Reshaping a minibinder against an ABM domain protein

A tryptophan sits at one side of this binding site, beside a mostly helical surface broken by a loop of proline and glycines. The target is an ABM domain-containing protein from Candidatus Marinimicrobia, and the binder has 70 residues. All structures and binding outcomes here are computer predictions, not measurements.

Target sequence: MIESIDEYVIKPEYRARFELTFGPGGAWDHMFSRCEGYRGTTVLRDTETPERFLVVNLWDSVEHRDKALKKHEEALSHVRTDLNAWTESEMYQGVFTVLVKAIVRPRHFGRQSSKERRY

Starting binder: MRVLDEIEAQVRSLYARRRQLKASPESSPGDVAFASKLIEINKADYAKVYREYRRANPGSGGPEYIPFTE

Modelled complex:
């Protein structure tokens, strides 16, 4: 299991479009949601620097990721063109092996926290 | 069948997000248009997948087509 992490500083007027691109039914989701070994995308916003985002992609392996990127190379180039236009700067890119996961207590103890949005 | 349910969920999520953008003073008409374009792309994908499902399952009582009129 691997994670890719890509850092973006997004111009204010494009933040909604940035989020839509990586959300359900966005161009990123459309490219990869049916690819073997794709497990999902998480978009994080820095709590102290609201213009700064991390896009985290989860894959079963580097090989699955590389195959999917090559398969959707043309669509990916279009998404990257949009991202370049929306970005003040792109700072960090890295691919990591997931070594450990801590046990996370479920938010749902049978009654509330299910008010989370389906985005 | 599962793929159809996934696309339906994606389209409904995009409609919900577009409603939020329409209601937000921080949004622009361009943001709403961007969401609308994604909605149309995903509706077209649903129609394609539904057509393929129906061809593979002639005469079955499987899921009905969803026109997404929202």
């Amino acid at each position: 299991m691997i994670e890719s992490i890509d850092e973006y500083v997004i111009k204010p007027e494009y933040r909604a479009r940035f989020e839509l691109t990586f959300g359900p039914g966005g161009a990123w989701d459309h490219m990869f949601s049916r690819c073997e070994g794709y497990r999902g995308t998480t978009v994080l916003r820095d709590t102290e620097t609201p213009e700064r985002f991390l896009v985290v992609n989860l894959w079963d392996s580097v090989e699955h990721r590389d195959k999917a990127l090559k398969k959707h190379e043309e669509a990916l180039s279009h998404v990257r063109t949009d991202l370049n236009a929306w970005t003040e700067s792109e700072m960090y890119q890295g691919v990591f092996t997931v070594l450990v996961k801590a046990i996370v207590r479920p938010r749902h103890f049978g009654r509330q926290s299910s008010k989370e949005r389906r985005y | 069948m599962r793929v159809l349910d996934e696309i339906e969920a994606q389209v409904r999520s995009l409609y919900a997000r577009r409603r939020q953008l329409k209601a937000s003073p921080e949004s622009s008409p361009g943001d709403v248009a961007f969401a609308s374009k994604l909605i149309e792309i995903n509706k077209a994908d649903y129609a394609k997948v539904y057509r393929e499902y129906r061809r593979a399952n002639p005469g079955s009582g499987g899921p009905e087509y969803i026109p997404f009129t929202e």

That tryptophan is the target's Trp86, and the loop holds Pro24, Gly25 and Gly26. The binder meets the site with two helices. The first presents Gln10, Leu14 and Arg17, and the second Asp31, Phe34, Leu38, Asn42 and Asp45. Each round makes one substitution in the working design, meaning the best binder so far.

With valine in place of Ala35, on its second helix, the binder is predicted to grip the target about as well as before. Alanine only grazes the target's Leu20, whereas the larger valine rests against it. The added nonpolar contact brings no evident benefit, so alanine stays.

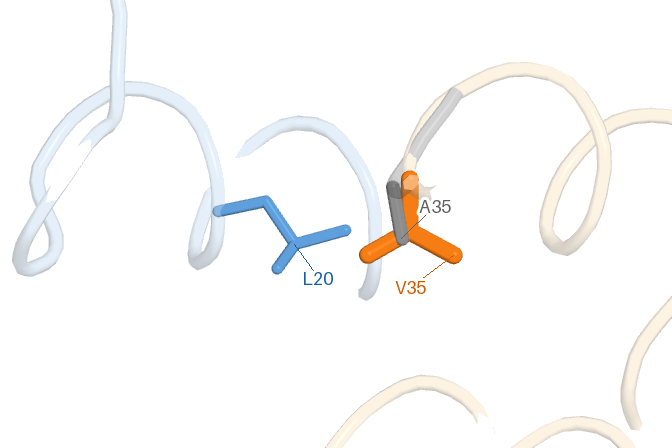
Valine in place of Ala35 near the target's Leu20, with the old side chain gray, the new one orange and target residues blue. Each close-up shows one of several predicted models, with close polar atoms joined by dashes; the text goes by what most predictions agree on, which may be fewer bonds.

In silico, arginine in place of Gln10, on the first helix, improves affinity over the working design. Glutamine lies against the target's Pro24 and Gly25 and hydrogen-bonds to Asp29. Arginine keeps the loop contacts, forms a salt bridge with Asp29 and hydrogen-bonds to Ser33. Pairing opposite charges probably outweighs both its closeness to the target's positive Arg34 and the contact lost between the binder's Asp45 and the target's His30. Arg10 is carried forward.

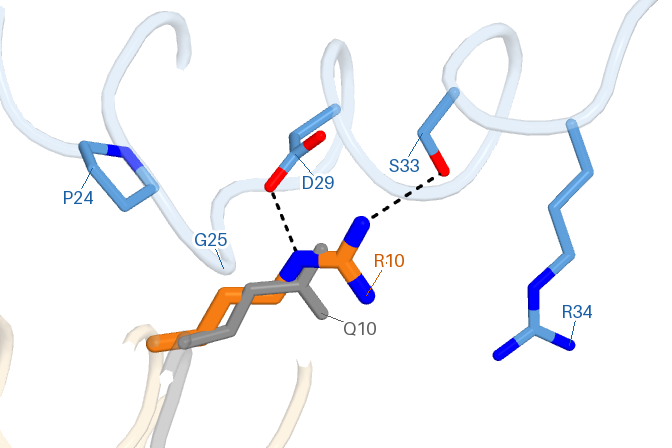
Arginine in place of Gln10, with the target's Pro24, Gly25, Asp29, Ser33 and Arg34.

Predicted affinity turns out lower with valine in place of Phe34, on the second helix. The phenylalanine ring spans the target's Arg17, Leu20 and Trp86, but the short valine no longer reaches the tryptophan. Losing that aromatic contact is the likely cost, even though the binder's Asp45 picks up a salt bridge with the target's Arg34. Phenylalanine stays.

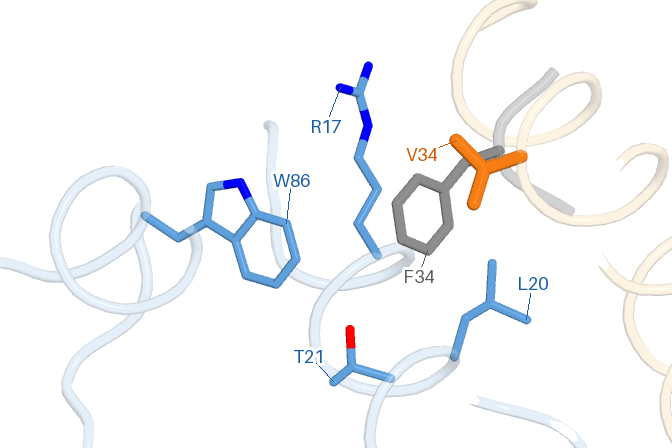
Valine in place of Phe34, with the target's Arg17, Leu20, Thr21 and Trp86.

The next round puts glutamate in place of Gly30, on the second helix, and predicted affinity goes up. Both residues merely brush the target's Arg17, so direct contacts do not explain the gain. Glutamate may steady the helix better than flexible glycine, or feel the arginine's charge from a distance. Glu30 joins the working design.

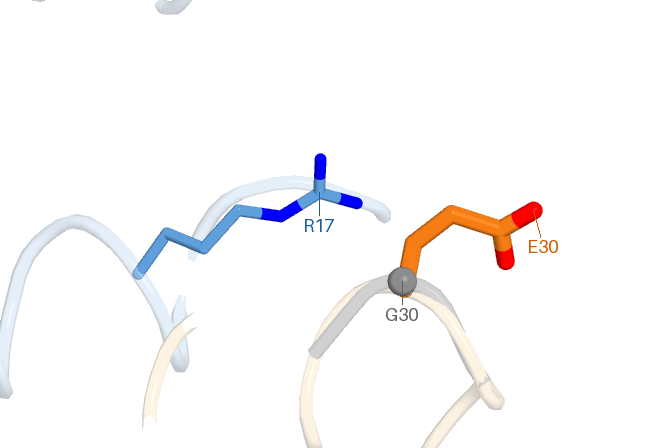
Glutamate in place of Gly30, near the target's Arg17.

With isoleucine in place of Val32, the binder's modelled grip is about the same. Neither side chain at this second-helix position holds a lasting contact with the target, so the extra carbon has nothing there to engage. Valine remains.

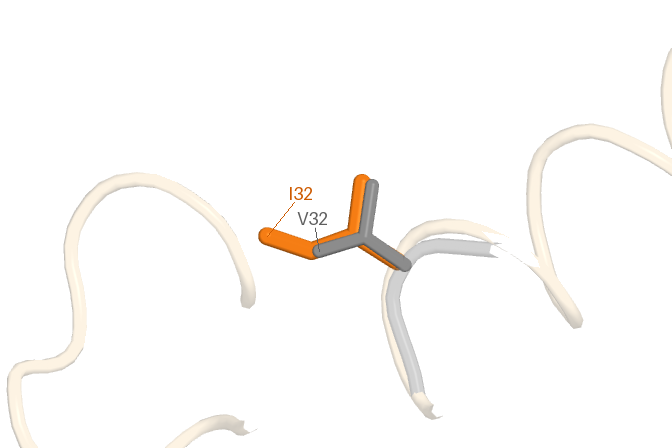
Isoleucine in place of Val32, with no target residue close enough to draw.

In silico, affinity falls far below that of the working design with tryptophan in place of Leu14. Leucine reaches from the first helix to the target's Gly25. Because glycine has no side chain, a partner can settle close to its backbone, and a bulky double ring probably spoils that fit. The variant has no reliably predicted binding position, so its contacts cannot be read. Leucine is kept.

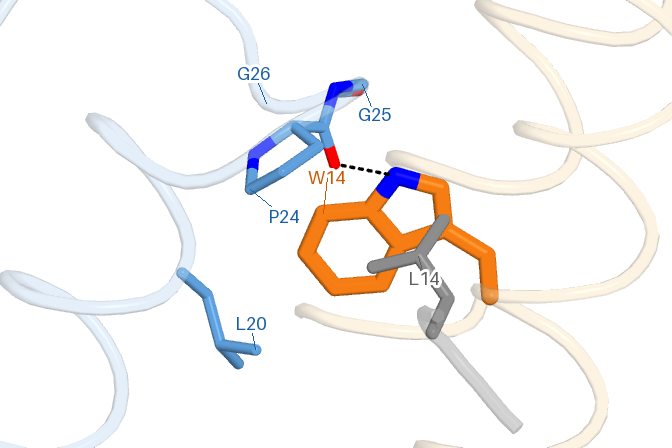
Tryptophan in place of Leu14, with the target's Leu20, Pro24, Gly25 and Gly26.

Computed affinity is essentially unchanged with glutamine in place of Glu6. This first-helix position has no persistent target contact before or after, and its negative charge appears dispensable. The working design keeps glutamate.

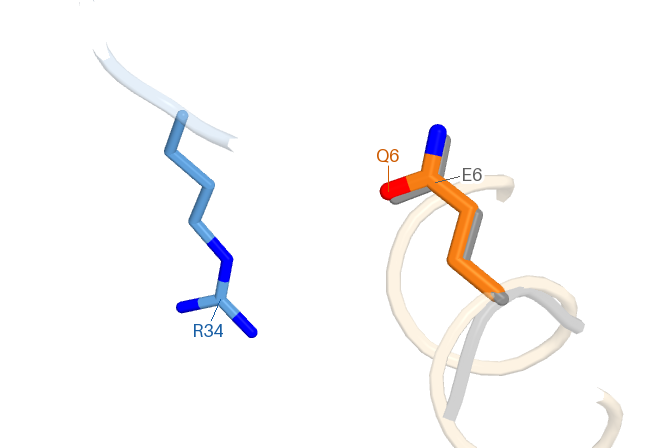
Glutamine in place of Glu6, with the target's Arg34.

Aspartate in place of Leu14 comes next, and predicted affinity drops steeply. Where leucine sits snugly on the target's Gly25, aspartate only skims Pro24 and Gly25. The binder's Arg10 also loses the target's Pro24, and its Asp31 loses the target's Ala16. Taken with the tryptophan result, this suggests that the position needs both moderate size and nonpolar character. Leucine again stays.

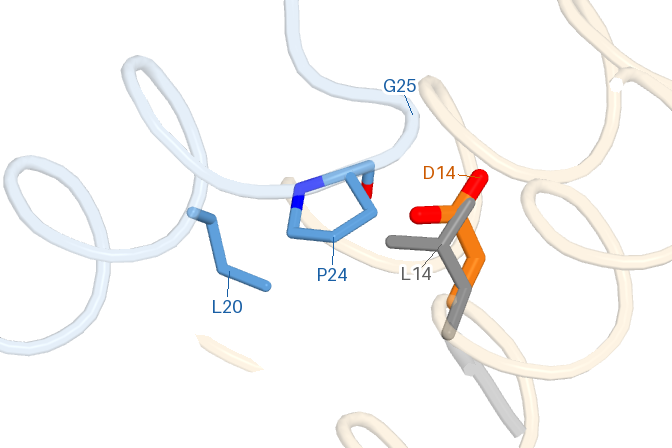
Aspartate in place of Leu14, with the target's Leu20, Pro24 and Gly25.

With isoleucine in place of Val3, early in the first helix, the binder is expected to hold the target about equally well. A glancing touch on the target's Arg34 becomes a fuller contact, but this edge of the interface seems to offer little for added bulk. Valine is retained.

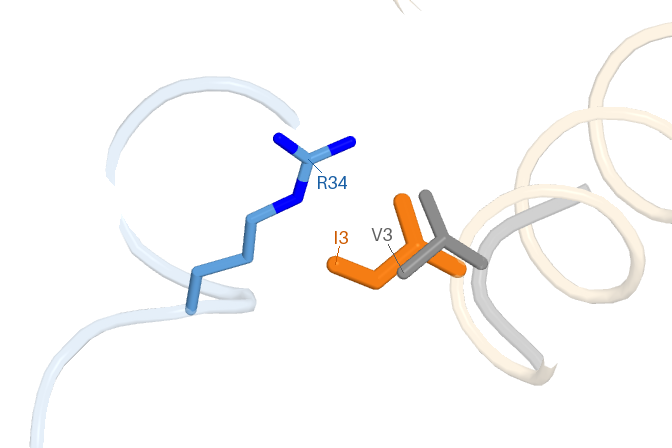
Isoleucine in place of Val3, beside the target's Arg34.

In silico, methionine in place of Leu21, on the first helix, lowers affinity relative to the working design. Leucine lightly touches the target's Ala16 and Leu20, while methionine leans more firmly on Leu20 alone. The contacts do not account for the decline, though leucine may suit the binder's own packing better. It stays.

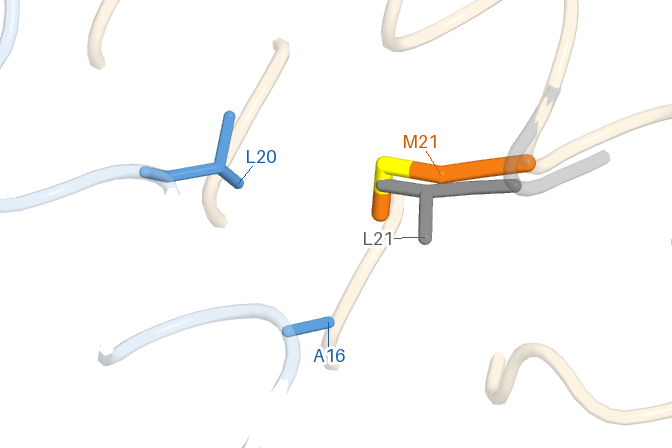
Methionine in place of Leu21, with the target's Ala16 and Leu20.

Predicted affinity comes out about level with glutamate in place of Ile41, on the second helix. Isoleucine's faint contact with the target's His30 disappears. Tolerating a change from nonpolar to charged suggests that this position contributes little. The substitution is not adopted.

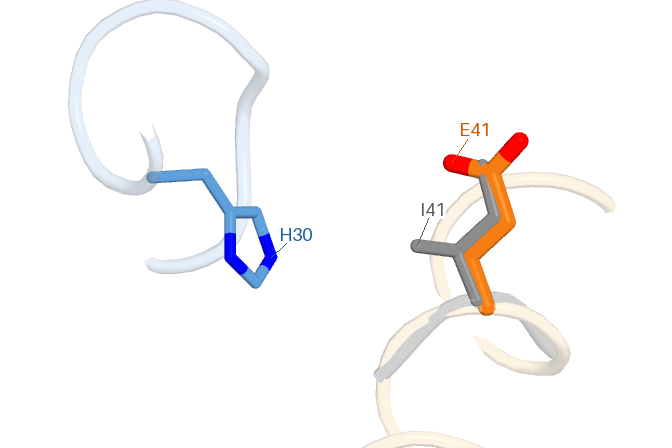
Glutamate in place of Ile41, near the target's His30.

Glycine in place of Glu6 registers no real change in predicted affinity. Neither residue engages the target steadily, and although the binder's Arg10 no longer sits close to the target's Arg34, no benefit shows. As with glutamine, the side chain here seems to matter little, and glutamate remains.

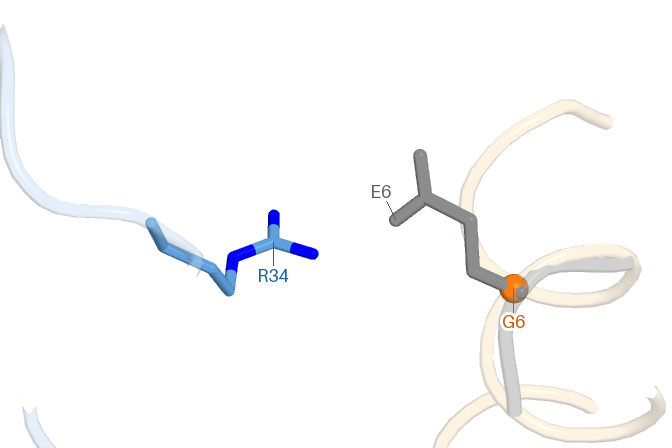
Glycine in place of Glu6, with the target's Arg34.

With lysine in place of Asn42, on the second helix, the binder is predicted to grip the target better. Asparagine at this stage lies against the target's Gly25 and His30, hydrogen-bonding to the glycine backbone and to the histidine. Lysine keeps the Gly25 contact and the His30 hydrogen bond, gives up the rest, and brings its positive charge near the target's Arg34. Elsewhere, the binder's Ala35 settles onto the target's Leu20, and its Arg10 is no longer close to Arg34. Similar changes brought no gain in earlier rounds, so the contacts leave this improvement unexplained. Lys42 is carried forward.

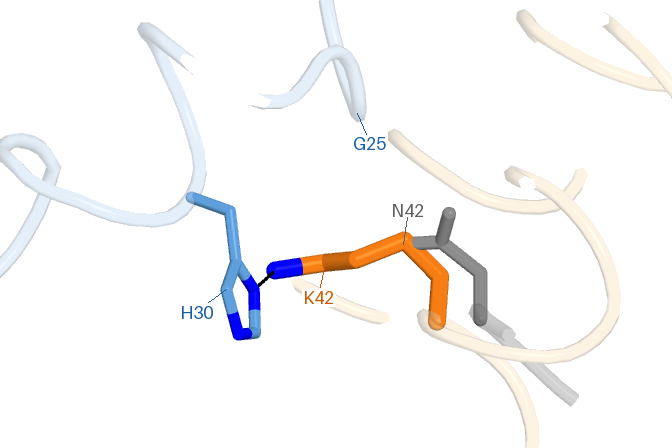
Lysine in place of Asn42, with the target's Gly25 and His30.

In silico, affinity with valine in place of Ile41 is on par with the working design. Valine makes fuller contact with the target's His30 than isoleucine does. Since neither firming this contact nor removing it with glutamate shifts the prediction, it appears incidental. Isoleucine stays.

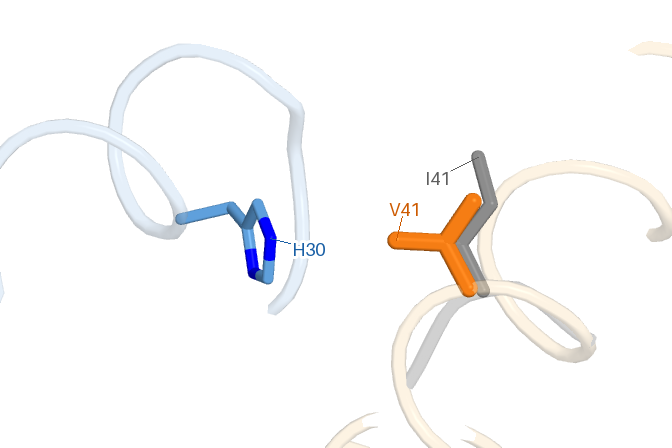
Valine in place of Ile41, beside the target's His30.

Modelled affinity turns out far lower with leucine in place of Phe34. Like valine, leucine keeps the target's Arg17 and Leu20 but misses Trp86, so a nonpolar side chain alone seems insufficient. Here the binder's Asp45 also loses its contact with the target's His30 and its salt bridge with Arg34, which may deepen the fall. Phenylalanine is kept.

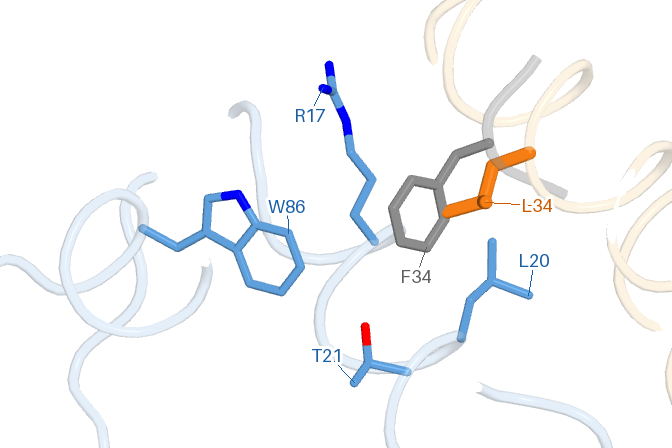
Leucine in place of Phe34, with the target's Arg17, Leu20, Thr21 and Trp86.

With the swap to phenylalanine in place of Leu21, predicted affinity goes down. The ring presses on the target's Ala16 and Leu20, which leucine only brushes, while the binder's Ala35 loses its contact with Leu20. As with methionine, firmer contact accompanies a poorer result, perhaps because both disturb the fit around Leu20. Leucine remains.

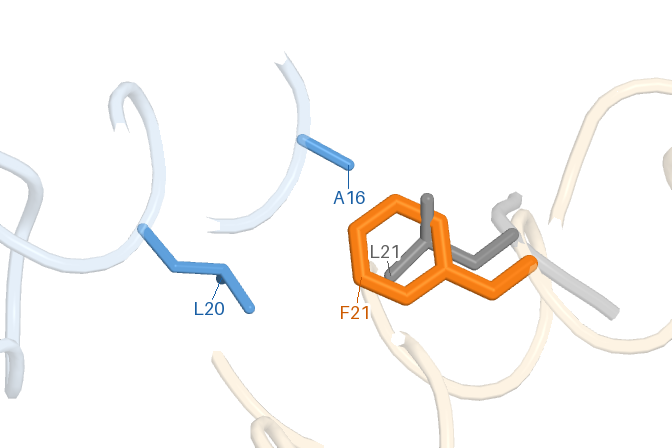
Phenylalanine in place of Leu21, with the target's Ala16 and Leu20.

With glutamate in place of Ala35, the binder is predicted to grip the target far worse. Alanine now rests on the target's Leu20, and the variant yields no trustworthy bound arrangement to compare. Since valine is tolerated here, the likely trouble is a longer, charged side chain against a nonpolar surface. Alanine stays.

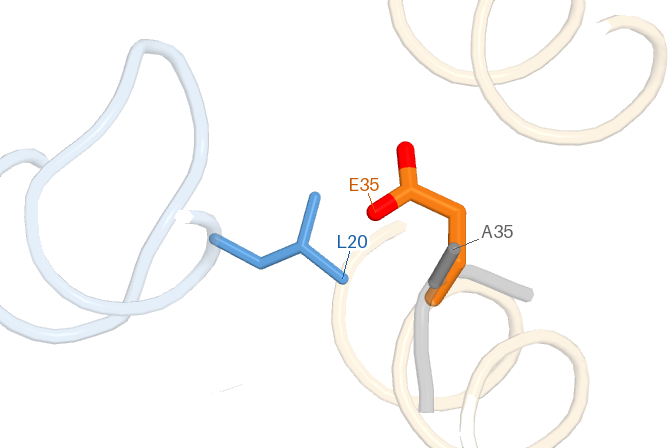
Glutamate in place of Ala35, near the target's Leu20.

The best design overall carries Arg10, Glu30 and Lys42. Its predicted binding is far better than that of the starting binder, and its interface is modelled with confidence.

Final binder: MRVLDEIEARVRSLYARRRQLKASPESSPEDVAFASKLIEIKKADYAKVYREYRRANPGSGGPEYIPFTE

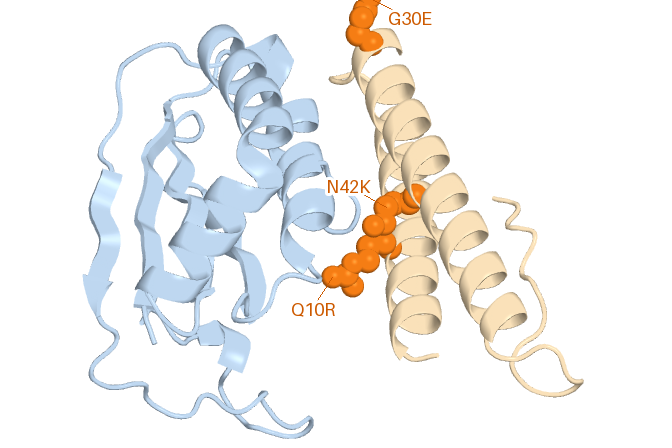
The final complex, with the target pale blue, the binder pale orange and the side chains that differ from the start as orange spheres.

For this target, the predictions favor a nonpolar center bordered by charged partners. The binder's center needs phenylalanine at position 34 to reach the target's Trp86, leucine at 14 against Gly25, and a small nonpolar residue at 35 against Leu20. Around it, the predictions prefer arginine at 10 for the target's Asp29 and, for less clear reasons, glutamate at 30 and lysine at 42. The binder's Leu38 contact and its salt bridges from Arg17, Asp31 and Asp45, to the target's Glu19, Arg17 and Arg34 respectively, also belong to the final interface but are untested by substitution.

Binder positions 3, 6, 32 and 41 accept the changes tried without predicted gain. The predictions argue against tryptophan or aspartate at 14, glutamate at 35, smaller aliphatic residues at 34, and methionine or phenylalanine at 21, where leucine's lighter touch fares better.